# Fitting a nanobody to a nitroreductase

The site on this Terrabacteria-group nitroreductase poses a mixed chemical problem. Tryptophans and aliphatic side chains offer greasy surface, but among them lie charged residues and backbone groups that give up water when a binder covers them. Every structure and binding outcome here comes from computation; none has been measured.

Target sequence: MVDDVTAAPPPGEQPTSPRIPPRWFVRTAWVVHRAYYRLTGHRRGLWRPKPNRWGTMALTTVGRRTGQERTVILGYYEDGPNLVTLAMNGWAAPEPAWWLNLQAHPDATVELKGATRAVRGRAARGDERARLWEGWKQLGDDVDGFATRRPTETAVVVLEPRS

Starting nanobody: DVQLVESGGGLVQPGGSLRLSCAASGRTSSIYVMGWFRQAPGKEREFVVAINRDGITYDAVSLEGRFTISRDNAKNTVYLQINSLRPEDTAVYYCASSELIAVNLVGSKSFYQYWGQGTLVTVSS

Computed backbone of the complex, before any changes:
């Protein structure tokens, strides 16, 4: 199982939202993305974030119950050297398995486009969380609305490089 | 490109059920996720449910399991079964699709590349 416990699973052509790259660019990027996916088996293609759009990364965590590695593809953006993601499965109530794994075993590996990095994961707190939450809003999603629909606080997860 | 056409909306009494359909055409082999959003008057478009190519579903918790998505791959069609309808379910329901695979963002509008024009569901006493 490549993804979370419930699996897994993943811009509209309704350009009434925040800026979206031209259609030709999006199509070209996704052709390359699908080719990369086929080369990496069940993993989808990866791409770096842009100022107005999240990227994709493959996060590998250690299963808290089994000790076996689990890999999931997540949207993220960058905050300096840190990678920022959200601990949710769409709007589903349960905490994602990858986040539960990461809390039990904070050292993990990410695959980015063109690189593999060792990271250590944590929840952002206080002023950092507030700032990073605003970062997600700048990408055009109603994350405040998301938060009110889940019974627990949605963690803003920071993946720090570990050397 | 992908075109999405919704159907099945209409007027229904509280407590009733309704089944919406969304037929995809065009480059349907590129679709990884199909899903449903809804937009009530004066409100933001909100996530309802989605299903990916592997059959895994993503449900919005606020809907208490009353919304079930299923798919017919032979017809490139997904269905939304809405049960125990309430007046607050009155909205335009939109089908959406994406080639993207980032699982934490499946409930996000920015995740979806193609949208239908919507079908109206009205729940009235």
């Amino acid at each position: 199982m490549v993804d979370d416990v419930t699996a897994a699973p993943p811009p509209g052509e309704q350009p009434t939202s925040p800026r979206i790259p031209p259609r030709w660019f999006v199509r070209t990027a996704w052709v390359v993305h699908r080719a990369y996916y086929r080369l990496t088996g069940h993993r989808r293609g990866l791409w770096r974030p842009k100022p107005n759009r999240w990227g994709t990364m493959a996060l590998t965590t250690v299963g808290r119950r089994t000790g076996q590695e689990r890999t999931v593809i997540l949207g993220y953006y960058e905050d300096g050297p840190n990678l920022v993601t959200l601990a949710m499965n769409g709007w589903a109530a349960p905490e994602p398995a990858w986040w539960l794994n990461l809390q039990a075993h904070p050292d993990a590996t990410v695959e980015l486009k063109g690189a593999t990095r060792a990271v250590r994961g944590r929840a952002a707190r206080g002023d950092e969380r507030a700032r990073l939450w605003e970062g997600w809003k700048q990408l055009g999603d109603d994350v405040d609305g998301f938060a009110t629909r889940r019974p627990t606080e949605t963690a803003v997860v920071v993946l720090e490089p570990r050397s | 490109d992908v075109q999405l056409v919704e159907s099945g909306g209409g007027l229904v009494q509280p407590g009733g059920s309704l089944r919406l359909s969304c037929a995809a055409s065009g480059r349907t082999s590129s679709i990884y996720v199909m899903g449903w959003f809804r937009q009530a008057p004066g409100k933001e478009r909100e996530f309802v449910v989605a299903i990916n190519r592997d059959g895994i579903t993503y449900d919005a918790v606020s809907l208490e399991g009353r919304f079930t998505i299923s798919r017919d791959n032979a017809k490139n069609t997904v269905y939304l079964q809405i049960n125990s309808l309430r007046p607050e379910d009155t909205a335009v329901y939109y089908c959406a699709s994406s080639e993207l695979i980032a699982v934490n963002l499946v409930g996000s509008k920015s995740f979806y590349q193609y949208w239908g024009q919507g079908t109206l569901v009205t729940v009235s006493s």

Residues are numbered sequentially along each chain, without an antibody numbering scheme. At the start, the binder's CDR3 makes most of the contacts, running along the target strand at Ile73 to Gly75 and leaning on target Trp54. From the framework, binder Glu46 forms a salt bridge with target Arg149. Each round is compared with the parent sequence, the best design up to that point.

## CDR3 and its neighbouring loops

Round 1 makes the swaps Ala102His + Ser108Tyr + Tyr114Ser, and predicted affinity decreases sharply. Binder Ala102 lies against target Trp54 and Leu74, whereas histidine only grazes target Trp30 and Ile73. Tyr108 trades the serine's hydrogen bond to target Asp141 for packing on that residue, Trp54 and Trp136. Position 114 has no lasting contact either way. The binder shifts, breaking the backbone hydrogen bond between its Val103 and target Ile73. Histidine may be too large for the alanine's place, but the swaps cannot be judged separately.

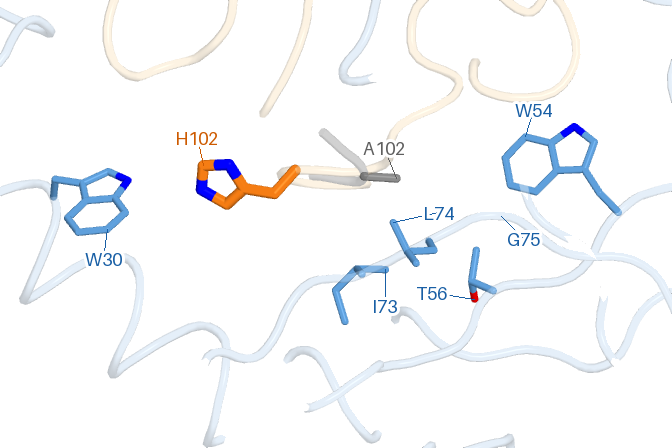
Ala102His near target Trp30, Trp54, Ile73 and Leu74, with the old side chain gray, the new one orange and target residues blue. In every panel, a dashed line is a polar contact in that particular model; the text counts only contacts that most of the models share.

Val33Glu, in round 2, is expected to hurt badly. This CDR1 valine has no stable contact with the target, yet with glutamate there the complex cannot be modelled reliably. Lost contacts do not explain that; perhaps the charge disturbs the binder's own loop packing.

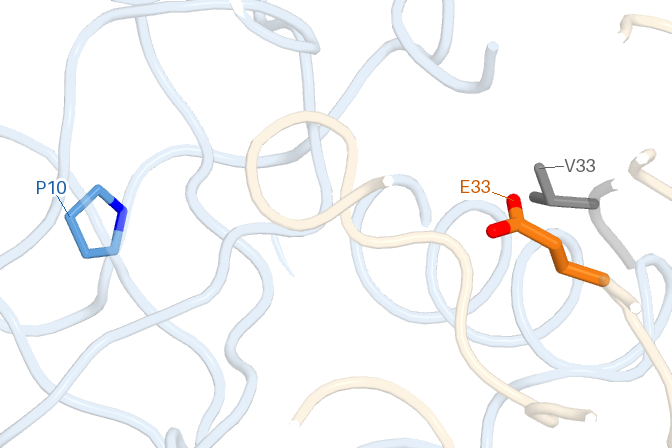
Val33Glu with target Pro10.

In round 3, Tyr58Asp also ranks far lower. The CDR2 tyrosine only brushes target Asn89, and the aspartate variant has no dependable placement. The ring may provide cover or loop support that a short, charged side chain cannot.

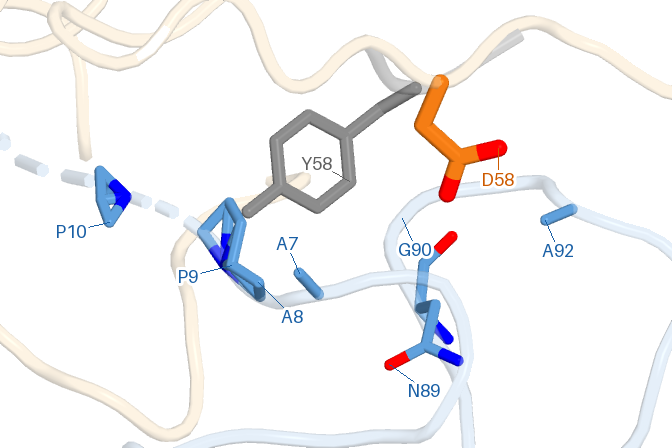
Tyr58Asp, overlaid on the parent's pose, near target Pro9, Asn89, Gly90 and Ala92.

Round 4 brings Ile56Arg, and predicted affinity is essentially unchanged. Neither side chain at this CDR2 position holds onto the target, although a shift brings binder Val61 against target Ala92. The position probably has enough solvent around it to accommodate a charge. The parent keeps isoleucine.

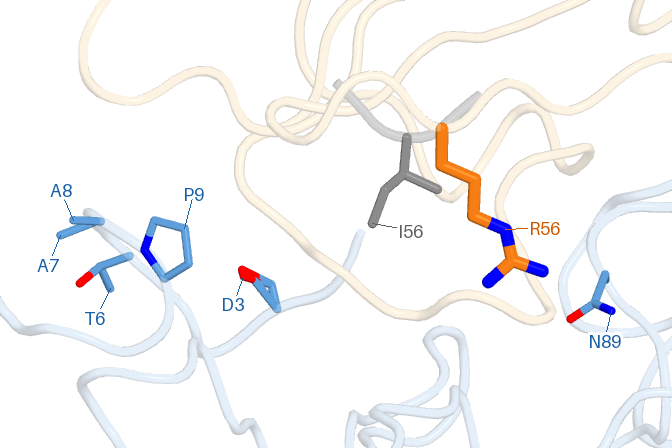
Ile56Arg near target Asp3, Thr6, Ala7 and Asn89.

## Around the target's Gly90 loop

With Val106Leu in round 5, predicted affinity decreases. Both side chains merely skim target Gly90, so the extra carbon buys no new packing. The binder moves, gaining a backbone hydrogen bond from its Val103 to target Gly90, while its Leu100, Ser110 and Phe111 all lose hold of target Trp54. Giving up the tryptophan is the likely cost.

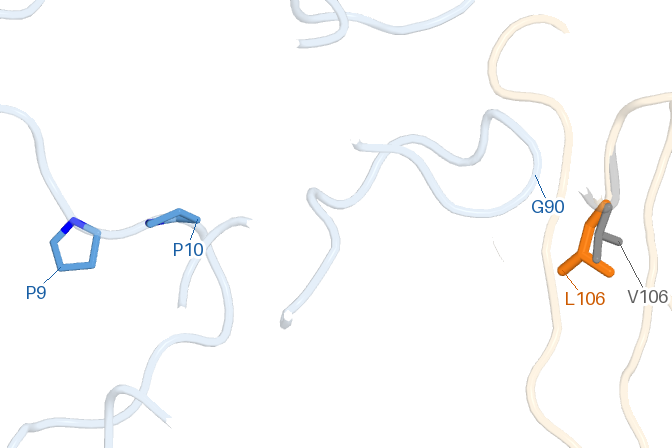
Val106Leu beside target Pro9, Pro10 and Gly90.

Round 6 combines Tyr32Phe + Ala102Leu + Val106Tyr and ranks much lower. In the parent, binder Tyr32 just reaches target Arg44, Ala102 sits on target Trp54 and Leu74, and Val106 borders target Gly90. The variant's position is too uncertain to read contacts from. Crowding is plausible, since both CDR3 swaps add bulk where enlargement has already accompanied a loss, but no single swap can be blamed.

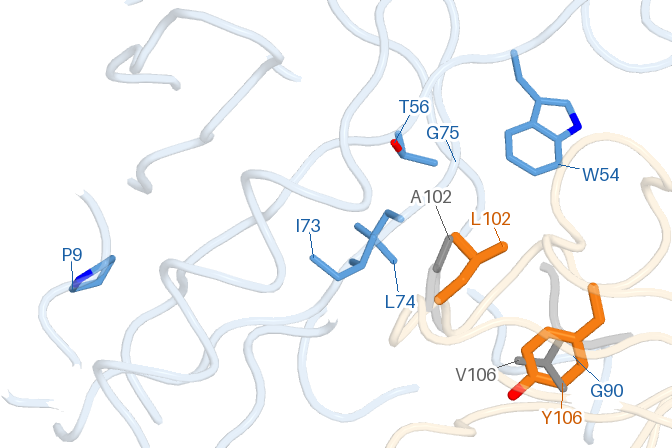
Ala102Leu and Val106Tyr with target Trp54, Ile73, Leu74 and Gly90.

Tyr32His + Gly107Asn + Tyr112Asn, in round 7, is expected to hurt severely. No convincing complex emerges. The original binder residues make little contact: Tyr32 grazes target Arg44, Gly107 lightly meets target Gly90, Trp91 and Phe146, and Tyr112 has no regular partner. Replacing glycine restricts the backbone and removing a ring can loosen a loop, so either could have altered the shape of CDR3.

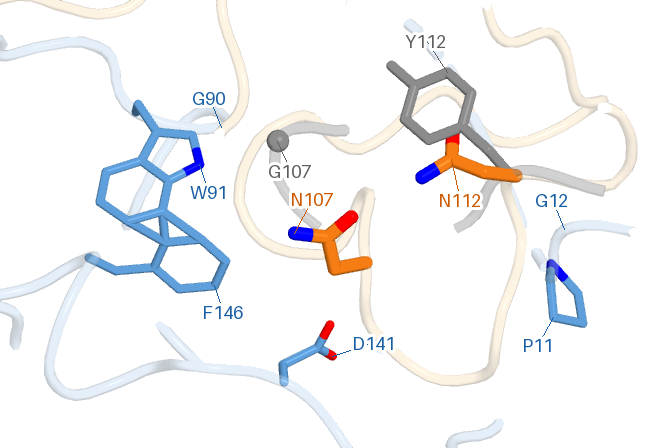
Gly107Asn and Tyr112Asn, overlaid on the parent's pose, near target Gly90, Trp91, Asp141 and Phe146.

Round 8 changes one of those positions alone, with Tyr112Ile, and predicted affinity falls steeply. The binder again finds no well-defined placement, although the tyrosine has no persistent target contact to lose. Since isoleucine is still hydrophobic, the ring or its hydroxyl may be what counts, perhaps as a brace for CDR3. None of the swaps so far is carried forward.

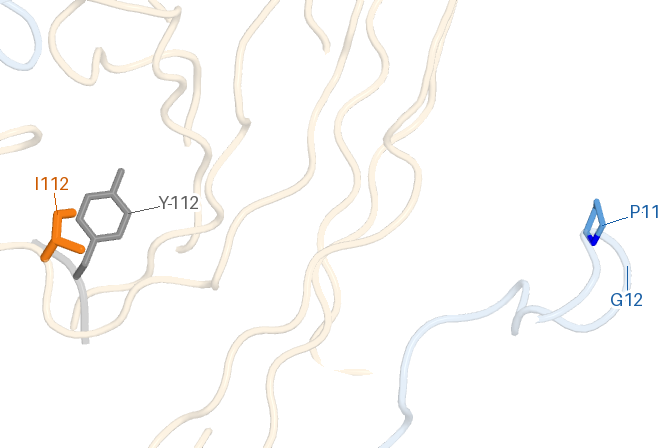
Tyr112Ile with target Pro11 and Gly12.

## The surface between target Leu86 and Trp136

In round 9, Ser108Phe increases predicted affinity. The binder's serine offers a hydrogen bond to target Asp141. Phenylalanine gives that up and, with some adjustment of the pose, packs against target Leu86, Met88, Trp91, Trp136, Asp141 and Val143. This is largely a hydrophobic pocket, and burying a ring in it apparently outweighs the lost polar bond. Tyrosine here in round 1 packed differently, but its companion swaps prevent a fair comparison. The Phe108 design becomes the parent sequence.

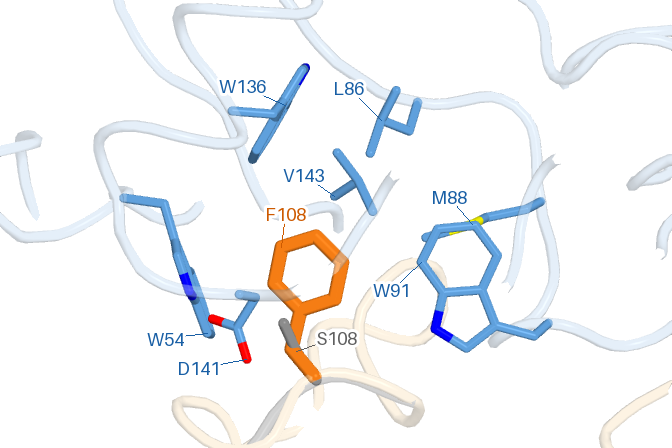
Ser108Phe among target Leu86, Met88, Trp91, Trp136 and Val143, with the old binder overlaid on the new pose.

Asn104Thr, in round 10, ranks far lower. Binder Asn104 packs on target Leu74 and Met88 and hydrogen-bonds to target Thr85 and the backbone of Gly75 and Leu86. In this parent its own backbone also bonds to target Gly90. Threonine retains only the Leu74 packing and the Gly75 bond, and as the loop shifts, binder Met-sized neighbour Leu105 leaves target Trp136. The asparagine's amide can both donate and accept hydrogen bonds, and seems to link the target's strands in a way the shorter hydroxyl cannot.

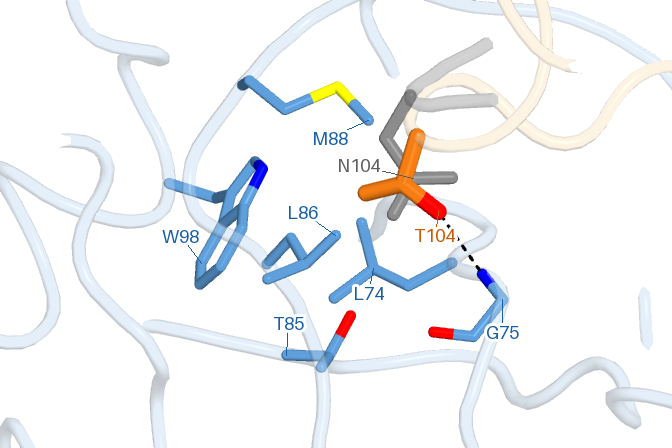
Asn104Thr beside target Leu74, Gly75, Thr85, Leu86 and Met88, with the old binder overlaid on the new pose.

## The Trp54 face and the CDR2 edge

Round 11 introduces Gly55Phe + Lys109Asn + Phe111Tyr, and predicted affinity decreases. Locally, little changes. Binder position 55 stays clear of the target, 109 keeps its backbone hydrogen bond to target Asp141, and 111 still rests on target Trp54. The binder as a whole moves, however: its Ala102 slips from target Trp54 to Ile73, and its framework Phe47 leaves target Phe146. Those losses may account for the result, though which swap causes them is unresolved.

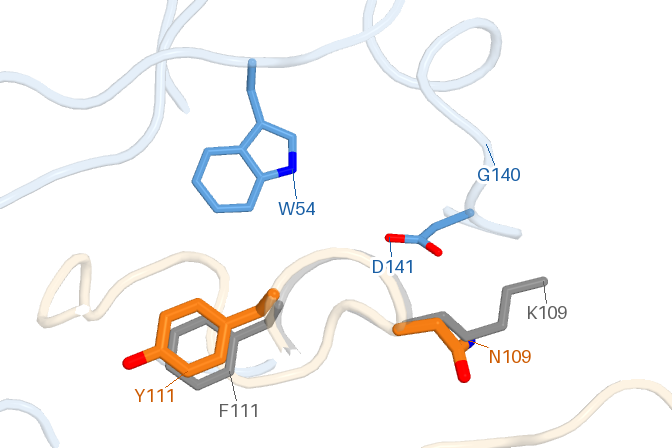
Lys109Asn and Phe111Tyr with target Trp54, Gly140 and Asp141.

Leu100Tyr + Ala102Arg + Phe108Asp, in round 12, is expected to hurt greatly. The variant cannot be placed with any assurance. All these swaps disturb nonpolar contacts: binder Leu100 with target Trp47 and Trp54, Ala102 with target Trp54 and Leu74, and Phe108 with its pocket. Aspartate looks especially ill suited to a greasy recess bordered by target Asp141, although its share of the loss is unknown.

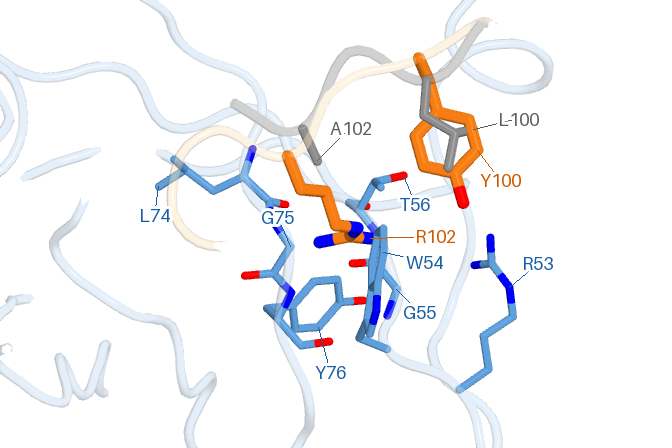
Ala102Arg and Leu100Tyr, overlaid on the parent's pose, near target Arg53, Trp54, Leu74 and Gly75.

In round 13, Asp59Asn ranks about level with the parent and is not kept. Either CDR2 side chain only glances off target Trp91 and Ala92, while a shift costs binder Tyr58 its packing on target Asn89. The negative charge seems to matter little at this edge.

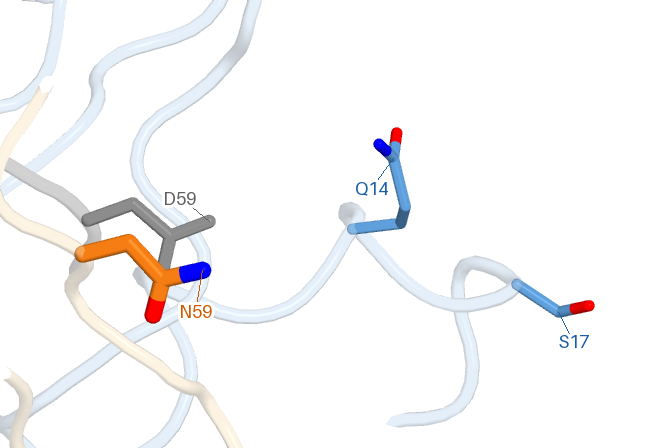
Asp59Asn with target Gln14 and Ser17.

Round 14 makes Asp59Arg + Leu100Phe + Asn104Lys, and predicted affinity drops heavily. There is no trustworthy arrangement to inspect. Binder position 59 is peripheral, but Leu100 sits on target Trp47 and Trp54, and Asn104 holds the hydrogen-bond network between the target's strands. A long, charged lysine is unlikely to reproduce that network. This agrees with round 10, though the other swaps may contribute.

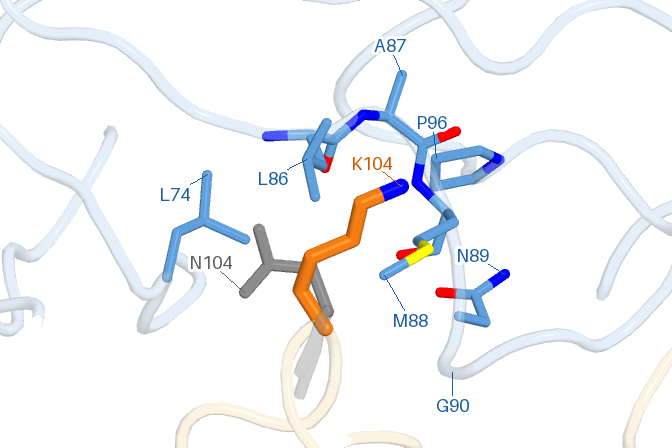
Asn104Lys, overlaid on the parent's pose, near target Leu74, Leu86, Met88 and Gly90.

## Along CDR3 from target Ile73 to Phe146

With Ser29Phe + Ile101Asp + Leu105Met in round 15, predicted affinity increases. Binder Phe29, in CDR1, makes a faint contact with target Trp30 that serine lacked. Asp101 packs on target Ile73 as isoleucine did, and Met105 keeps the leucine's partners, target Trp54, Gly75 and Trp136. In the shifted pose, binder Lys109 gains packing on target Asp141 and a hydrogen bond to the backbone of target Gly140. Meanwhile binder Ser110 loses its bonds to target Asp141, and Asn104 its backbone bond to target Gly90.

Flexible methionine may settle better between the tryptophans, but the contacts give no clear explanation and no swap is tested alone. All three pass into the new parent sequence.

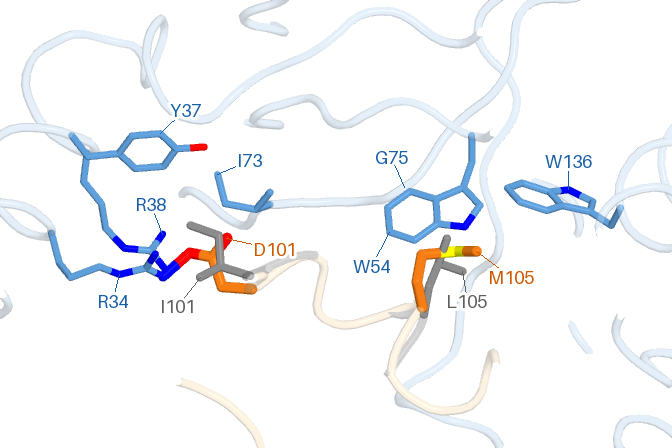
Leu105Met and Ile101Asp near target Arg34, Arg38, Trp54, Ile73 and Trp136, with the old binder overlaid on the new pose.

Gly107Gln, in round 16, ranks much lower. Locally it looks attractive: where the binder's glycine hardly meets the target, glutamine packs on target Gly90, Trp91 and Phe146 and hydrogen-bonds to the Gly90 backbone. But the binder shifts, separating its Glu46 from target Phe146, Ser62 from target Arg149, and Ala102 from target Trp54. The side chain may act as a wedge, or cost the loop a conformation that needs glycine. Either reading fits the asparagine variant of round 7.

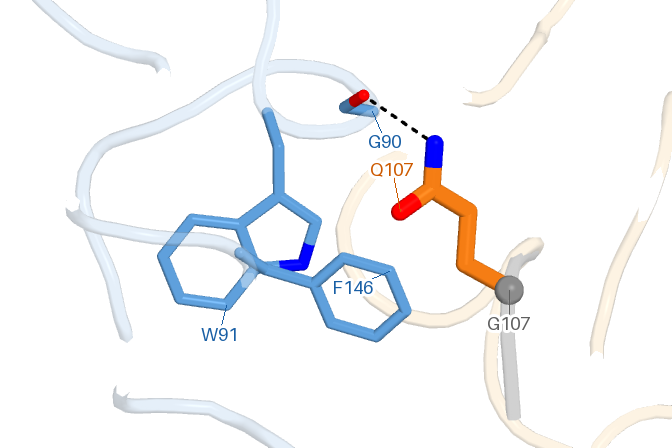
Gly107Gln against target Gly90, Trp91 and Phe146, with the old binder overlaid on the new pose.

## What the target asks of a binder

The best design is the one from round 15, carrying Ser29Phe + Ile101Asp + Leu105Met + Ser108Phe. It ranks far above the start, and its interface is predicted with confidence.

Final nanobody: DVQLVESGGGLVQPGGSLRLSCAASGRTFSIYVMGWFRQAPGKEREFVVAINRDGITYDAVSLEGRFTISRDNAKNTVYLQINSLRPEDTAVYYCASSELDAVNMVGFKSFYQYWGQGTLVTVSS

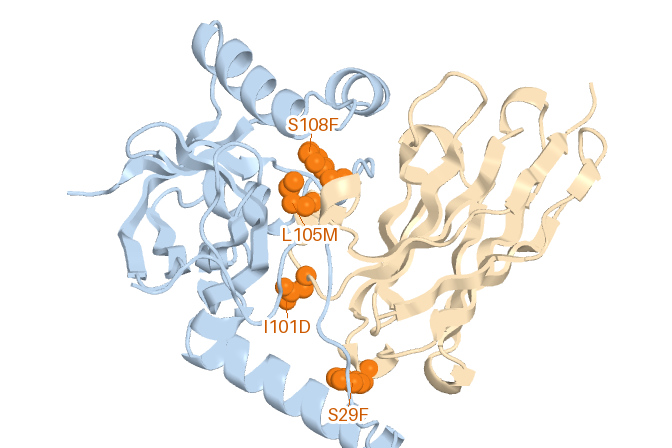
The whole final complex, with the target pale blue, the binder pale orange and side chains that differ from the start as orange spheres.

The predictions favor a CDR3 that combines hydrophobic packing with precise hydrogen bonds. The clearest preferences are phenylalanine at binder position 108, filling the pocket around target Leu86, Met88, Trp91 and Trp136, and asparagine at 104, bridging target Gly75, Thr85 and Leu86. Beside them, binder Val103 pairs its backbone with target Ile73. Target Trp54 is best kept covered by the binder's nonpolar Leu100, small Ala102, flexible Met105 and aromatic Phe111, with a hydrogen bond from Ser110. The binder framework adds a second patch, with Glu46, Phe47, Val61 and Ser62 gathered around target Phe146 and Arg149.

The predictions disfavor added bulk at binder positions 106 and 107, and probably at 102, though that was changed only in combinations. They also favor keeping binder Val33, Tyr58 and Tyr112, despite their slight or absent contacts in the starting complex. Arginine at 56 and asparagine at 59 are tolerated without benefit. A new contact is worth seeking only if the rest of the binder can stay seated around it.